Researcher: The target is (S)-2-hydroxy-acid oxidase, a flavin enzyme that oxidizes hydroxy acids.

Target sequence: MARVVNVDEYEDLARVKMPKMYYDFYAGGAEDKWTLRENRSAFSRIRIRPQVLVDVSHTDLTTSVLGLKIACPIMVAPTALHKLAHPEGELATARATAAANTVMVVSTSSSHTIEEIADTGPGIRFFQLYIFNKVRAMELVARAEKAGYKAIVLTVDTPILGRREDDLRNRLVLPPDVSMKLIDGIGEQHSQPTEPGSSLAAVASEYKDKSITWKDVQAFMKLTKLPFLLKGILTKEDALKAIDICVDGIIVSNHGGRQLDHVPATISVLEEVAITRNSCYVVAAAAGRCPVFVDGGIRRGTDVFKALALGASGVFVGRPVLFGLAIDGEQGVKKVLDMLKDELRTTMVIAGCPTLAHINRSSVQTPEEKPSSKL

Starting minibinder: MSKKELMKELFEEFKKRMMKEGKYDGSGSDFPLDEFVKQFAEFMEERGIDPEELFDEFLDLVLEFRRENS

Where does the binder sit?

Modeller: On a mostly helical patch, where the target's Val135, Met138, Ala142, Ala219, Phe220 and Leu223 lie among charged side chains. The binder presents its second and third helices. Its numbering ends at 70, so higher numbers belong to the target. All structures and outcomes here are computed predictions, untested by experiment.

Researcher: Each step is compared with the incumbent, the best design so far. Does swapping glutamate 52 to methionine and phenylalanine 55 to glutamate cost us binding?

Modeller: Yes, predicted binding falls sharply, and the binder has no reliable placement. In the incumbent's third helix, Glu52 hydrogen-bonds to Asn133 and the backbone of Lys134 and Val135, while Phe55 rests against Lys134, Met138 and Phe220. Methionine is poorly suited to those bonds, and glutamate brings charge to a greasy spot, so either could be responsible.

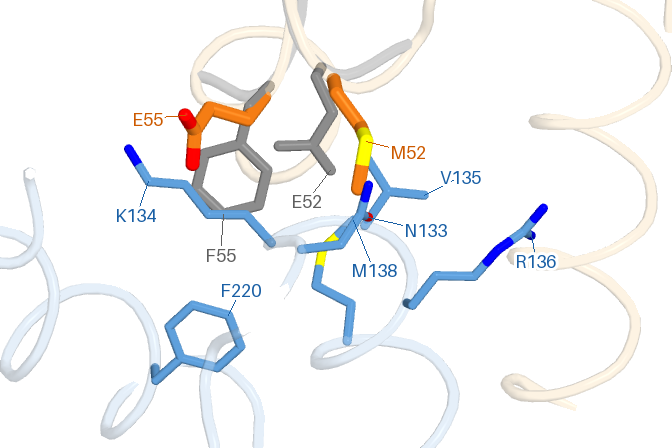
Glutamate 52 to methionine and phenylalanine 55 to glutamate, overlaid on the incumbent's pose near Asn133 and Met138, with old side chains gray, new ones orange and target residues blue. Only one of the repeated predictions is pictured each time, with dashes for its possible hydrogen bonds; the description keeps to bonds found in a majority of the models.

Researcher: What's the verdict on phenylalanine 58 to aspartate with leucine 59 to alanine?

Modeller: Unfavorable: much weaker predicted binding, with no dependable pose. Phe58 covers Val135 and Met138, and Leu59 touches Met138 and Ala219. A charge and a small methyl group probably leave that nonpolar surface poorly covered.

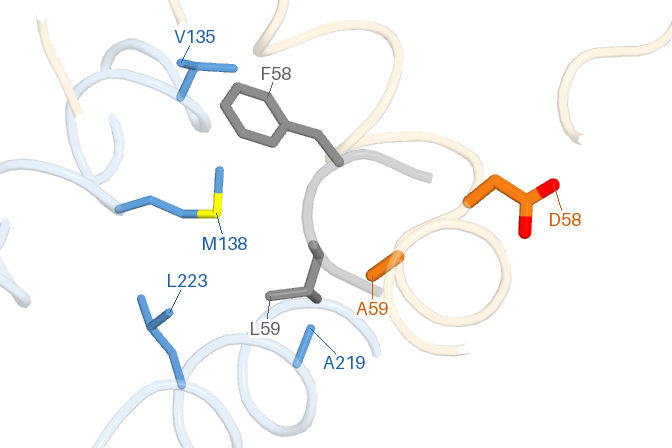
Phenylalanine 58 to aspartate and leucine 59 to alanine, overlaid on the incumbent's pose beside Val135, Met138 and Ala219.

Researcher: Does it bind better with glutamate 52 to aspartate and phenylalanine 55 to lysine?

Modeller: No, it is predicted to be far worse, and its position becomes uncertain. Aspartate keeps the charge but may fall short of the target's backbone. Lysine replaces the ring beside Met138 with a flexible, charged chain.

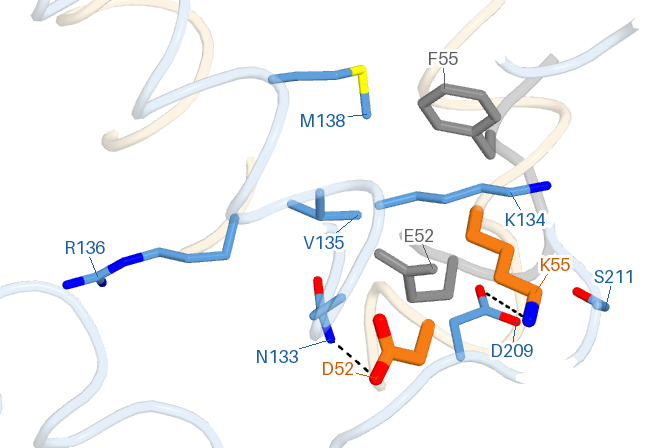
Glutamate 52 to aspartate and phenylalanine 55 to lysine, near Asn133, Lys134 and Met138.

Researcher: Is there a cost to glutamate 45 to lysine with proline 51 to leucine?

Modeller: Yes, modelled binding weakens. Position 45, in the second helix, has no lasting target contact either way. Leu51 touches Val135 as proline does, but Leu59 loses Met138. Replacing the rigid proline might shift the third helix, though the contacts don't establish that.

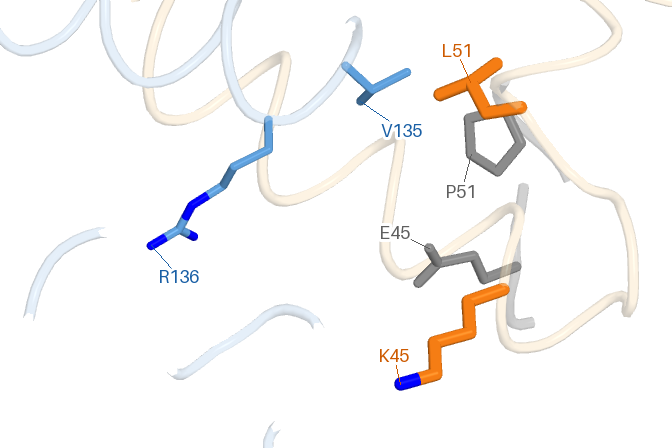
Proline 51 to leucine and glutamate 45 to lysine, with Val135 and Arg136.

Researcher: And the verdict on leucine 63 to alanine with serine 70 to phenylalanine?

Modeller: Unfavorable: a large predicted loss. Leu63 lies against Lys222, which alanine only grazes. At the binder's tip, Ser70 brushes Lys225, while phenylalanine finds no consistent partner. Val62 gains Leu223. Lost packing along the lysine's hydrocarbon stem may matter, but these modest changes don't fully explain the drop.

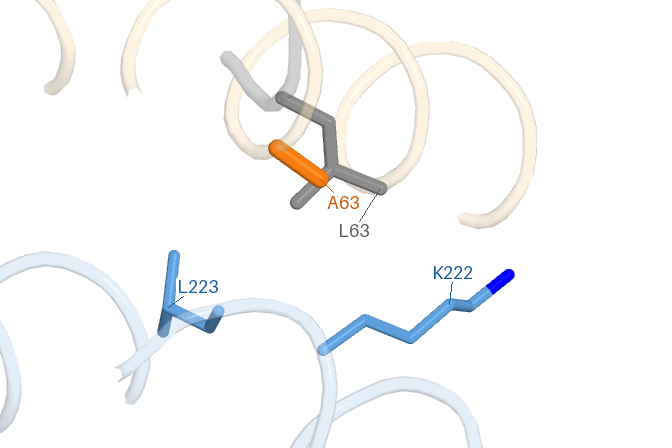
Leucine 63 to alanine, beside Lys222 and Leu223.

Researcher: Is binding better with lysine 38 to arginine and leucine 59 to tyrosine?

Modeller: Yes, it is predicted to be better, and this becomes the incumbent. Arg38 meets Glu139 as lysine does. Tyr59 keeps Met138 and Ala219, reaches Leu223, and hydrogen-bonds to the backbone of Ala219. Elsewhere, Arg66 gains Thr224 and Pro32 slips from Lys146. A larger ring with a polar tip plausibly suits this spot, though the two swaps come together.

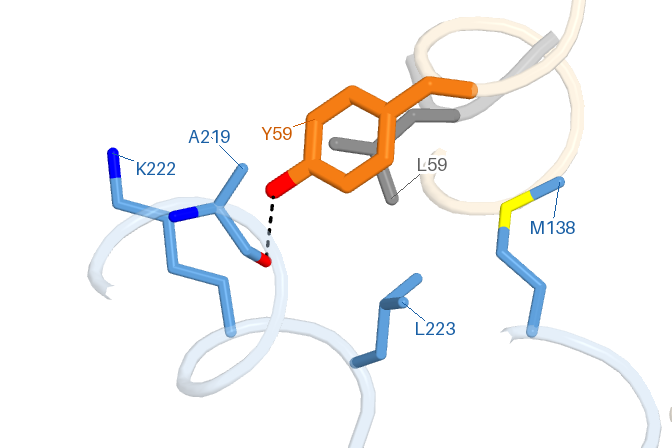
Leucine 59 to tyrosine, among Met138, Ala219 and Leu223.

Researcher: Do we lose anything with proline 32 to tryptophan and aspartate 34 to isoleucine?

Modeller: Yes, a great deal of predicted binding, along with any trustworthy pose. Asp34, in the second helix, touches Ala142 and Arg143 and forms a salt bridge with Lys146, which isoleucine cannot do. Tryptophan could also crowd the loop where Pro32 just skims Lys146.

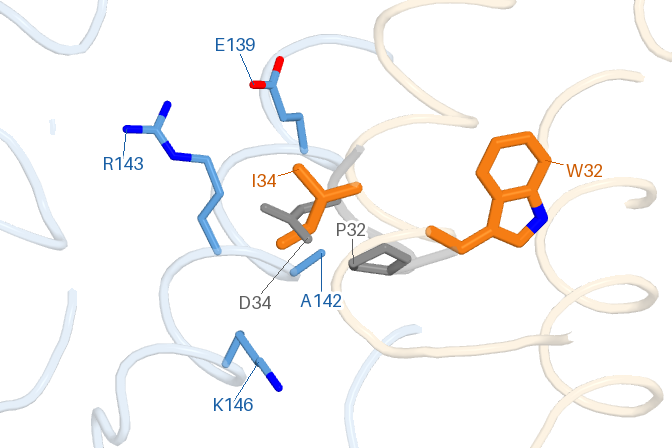
Proline 32 to tryptophan and aspartate 34 to isoleucine, near Ala142, Arg143 and Lys146.

Researcher: What's the verdict on glutamate 52 to leucine with phenylalanine 55 to glutamine?

Modeller: Unfavorable: far weaker in the prediction, with no settled placement. Leucine's side chain cannot make Glu52's hydrogen bonds, and polar glutamine is probably a poor substitute for a ring against Met138 and Phe220.

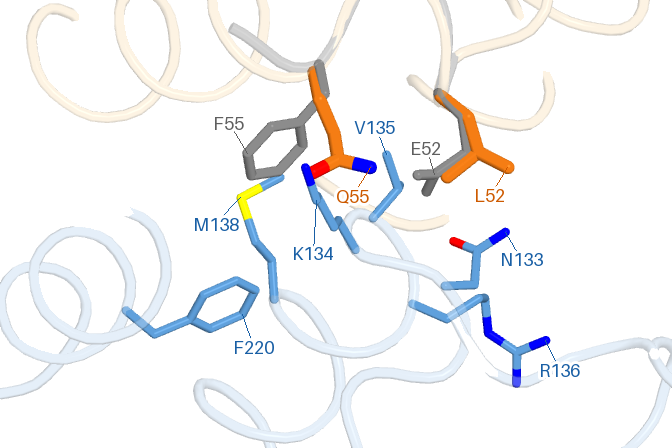
Glutamate 52 to leucine and phenylalanine 55 to glutamine, overlaid on the incumbent's pose by Asn133, Met138 and Phe220.

Researcher: Does it bind better with aspartate 30 to asparagine and arginine 38 to lysine?

Modeller: No, predicted binding is about the same, so the incumbent stays. Loop position 30 makes no persistent target contact, and either positive residue at 38 touches Glu139. This suggests that Tyr59 supplies most of the earlier gain.

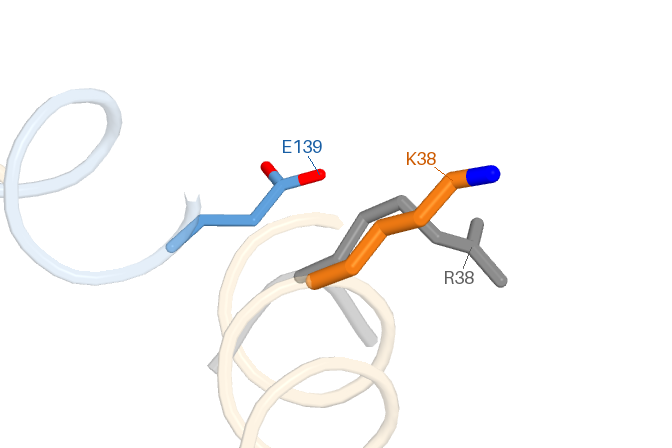
Arginine 38 to lysine, beside Glu139.

Researcher: Does proline 51 to glutamate with tyrosine 59 to arginine cost us binding?

Modeller: Yes, the predicted loss is large, and the pose is unreliable. Pro51 touches Val135, while Tyr59 spans Met138, Ala219 and Leu223. Both swaps bring charge to nonpolar partners, a likely mismatch.

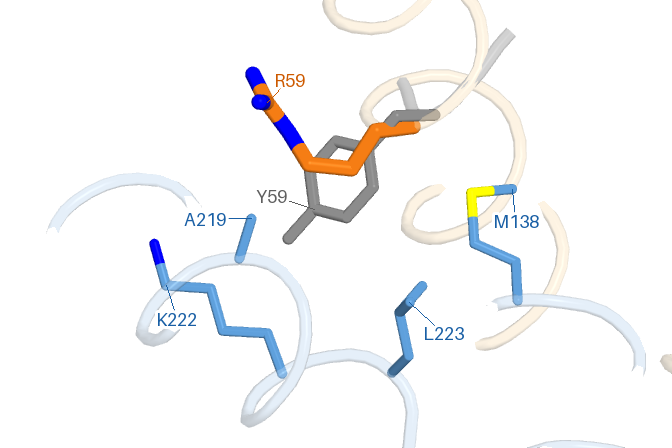
Tyrosine 59 to arginine, near Met138, Ala219 and Leu223.

Researcher: Your verdict on glutamate 52 to lysine with valine 62 to leucine?

Modeller: Unfavorable: binding is expected to be much weaker, with no clear docking position. Lysine cannot accept hydrogen bonds from the target's backbone as glutamate can. Leucine might also crowd Met138, which Val62 already touches.

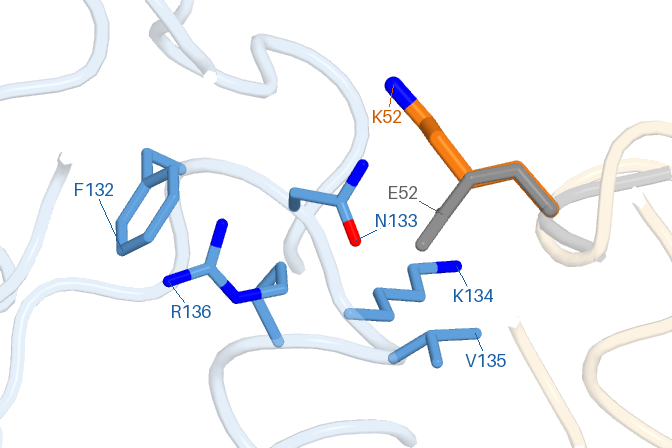
Glutamate 52 to lysine, overlaid on the incumbent's pose beside Asn133, Lys134 and Val135.

Researcher: Is binding better with phenylalanine 55 to tyrosine and tyrosine 59 to phenylalanine?

Modeller: No, it is modelled as worse. Tyr55 keeps Lys134 and Met138 but loses Phe220. Phe59 retains the packing but lacks the hydrogen bond to Ala219. The hydroxyl seems better placed at 59, although neither swap is isolated.

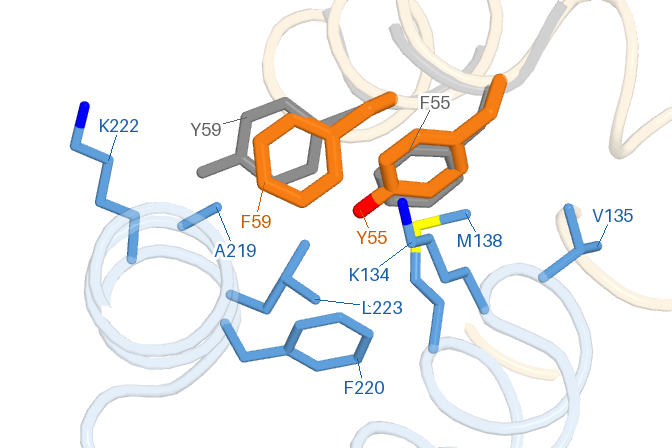
Phenylalanine 55 to tyrosine and tyrosine 59 to phenylalanine, around Met138, Ala219 and Phe220.

Researcher: Any cost from glutamate 52 to arginine with tyrosine 59 to phenylalanine?

Modeller: Yes, predicted binding drops. Arg52 only brushes Asn133 and Val135, without glutamate's hydrogen bonds. Phe59 loses Leu223 and the bond to Ala219. Phe55 trades Phe220 for Val135, Leu63 gains Leu223, and Arg66 loses Thr224. The helix may be shifting without those polar anchors.

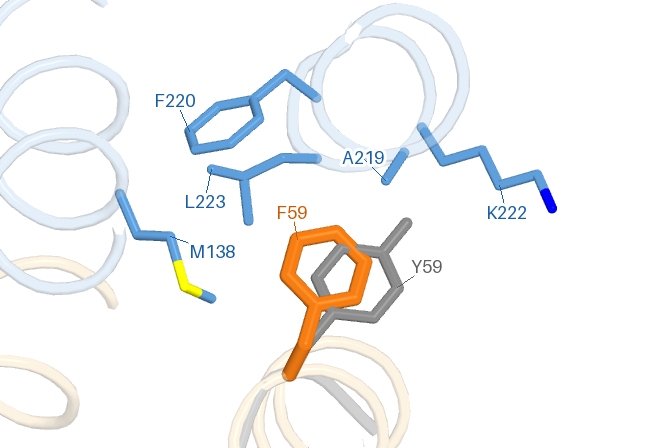
Tyrosine 59 to phenylalanine, with Met138, Ala219 and Leu223.

Researcher: What's the verdict on glutamate 52 to aspartate with phenylalanine 58 to leucine?

Modeller: Unfavorable: weaker computed binding. Asp52 keeps the hydrogen bond to Asn133 but loses the backbone bonds and packing, consistent with its shorter reach. Leu58 still meets Val135 and Met138, and Pro32 regains Lys146. Since a pose survives with Asp52 here, Lys55 probably contributes to the larger loss in the earlier aspartate variant.

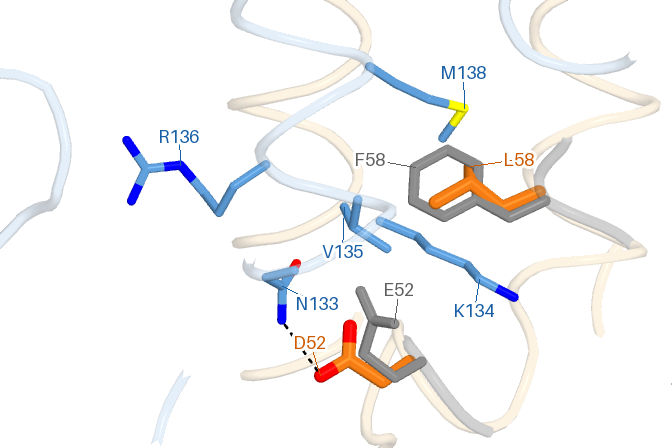
Glutamate 52 to aspartate and phenylalanine 58 to leucine, near Asn133, Val135 and Met138.

Researcher: Does it bind better with aspartate 30 to serine and valine 37 to isoleucine?

Modeller: Yes, predicted binding improves, making this the incumbent. Position 30 still has no regular target partner. Ile37, in the second helix, touches Met138 and Glu139 just as valine does. Its extra carbon may fill the space better, but the contacts don't show which swap helps.

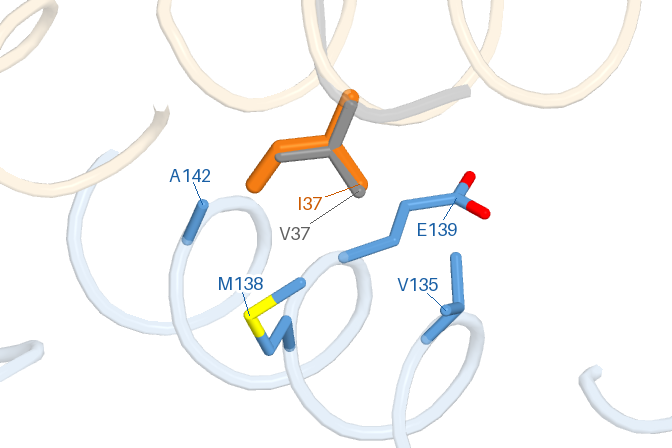
Valine 37 to isoleucine, beside Met138 and Glu139.

Researcher: Which design is best overall?

Modeller: That last one, which carries Ser30, Ile37, Arg38 and Tyr59. It is confidently placed and predicted to bind better than the start.

Final sequence: MSKKELMKELFEEFKKRMMKEGKYDGSGSSFPLDEFIRQFAEFMEERGIDPEELFDEFYDLVLEFRRENS

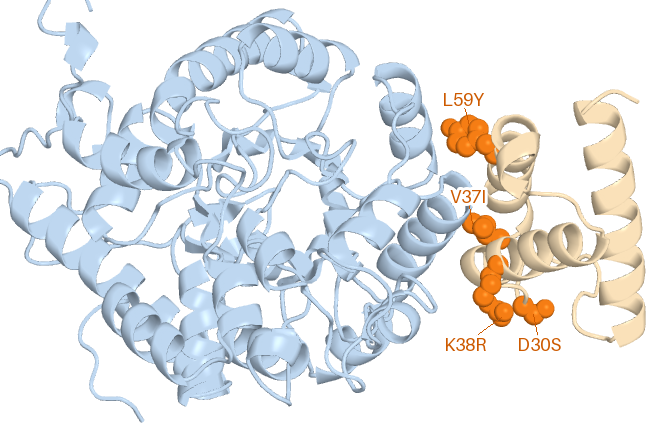
The whole final complex, with the target pale blue, the binder pale orange and side chains that differ from the start as orange spheres.

Researcher: So what does this target want from a binder?

Modeller: The predictions favor nonpolar cover around the target's Val135 and Met138, supplied by the binder's Ile37, Pro51, Phe55, Phe58 and Val62, with Leu63 against Lys222. Tyrosine at 59 offers both packing and a backbone hydrogen bond.

Around that core, they favor glutamate at 52 for its reach to Asn133 and the neighboring backbone, aspartate at 34 facing Lys146, and lysine or arginine at 38 beside Glu139. Arg66 forms a salt bridge with Glu145, though it is never varied. Asp34 and Glu52 also sit near like charges, Glu115 and Asp209, so extra negative charge there deserves caution.

The predictions argue against charged residues at 51, 55, 58 or 59, shrinking 59 or 63 to alanine, and giving up the polar bonds at 34, 52 or 59. Because every step pairs two swaps, these preferences remain inferences.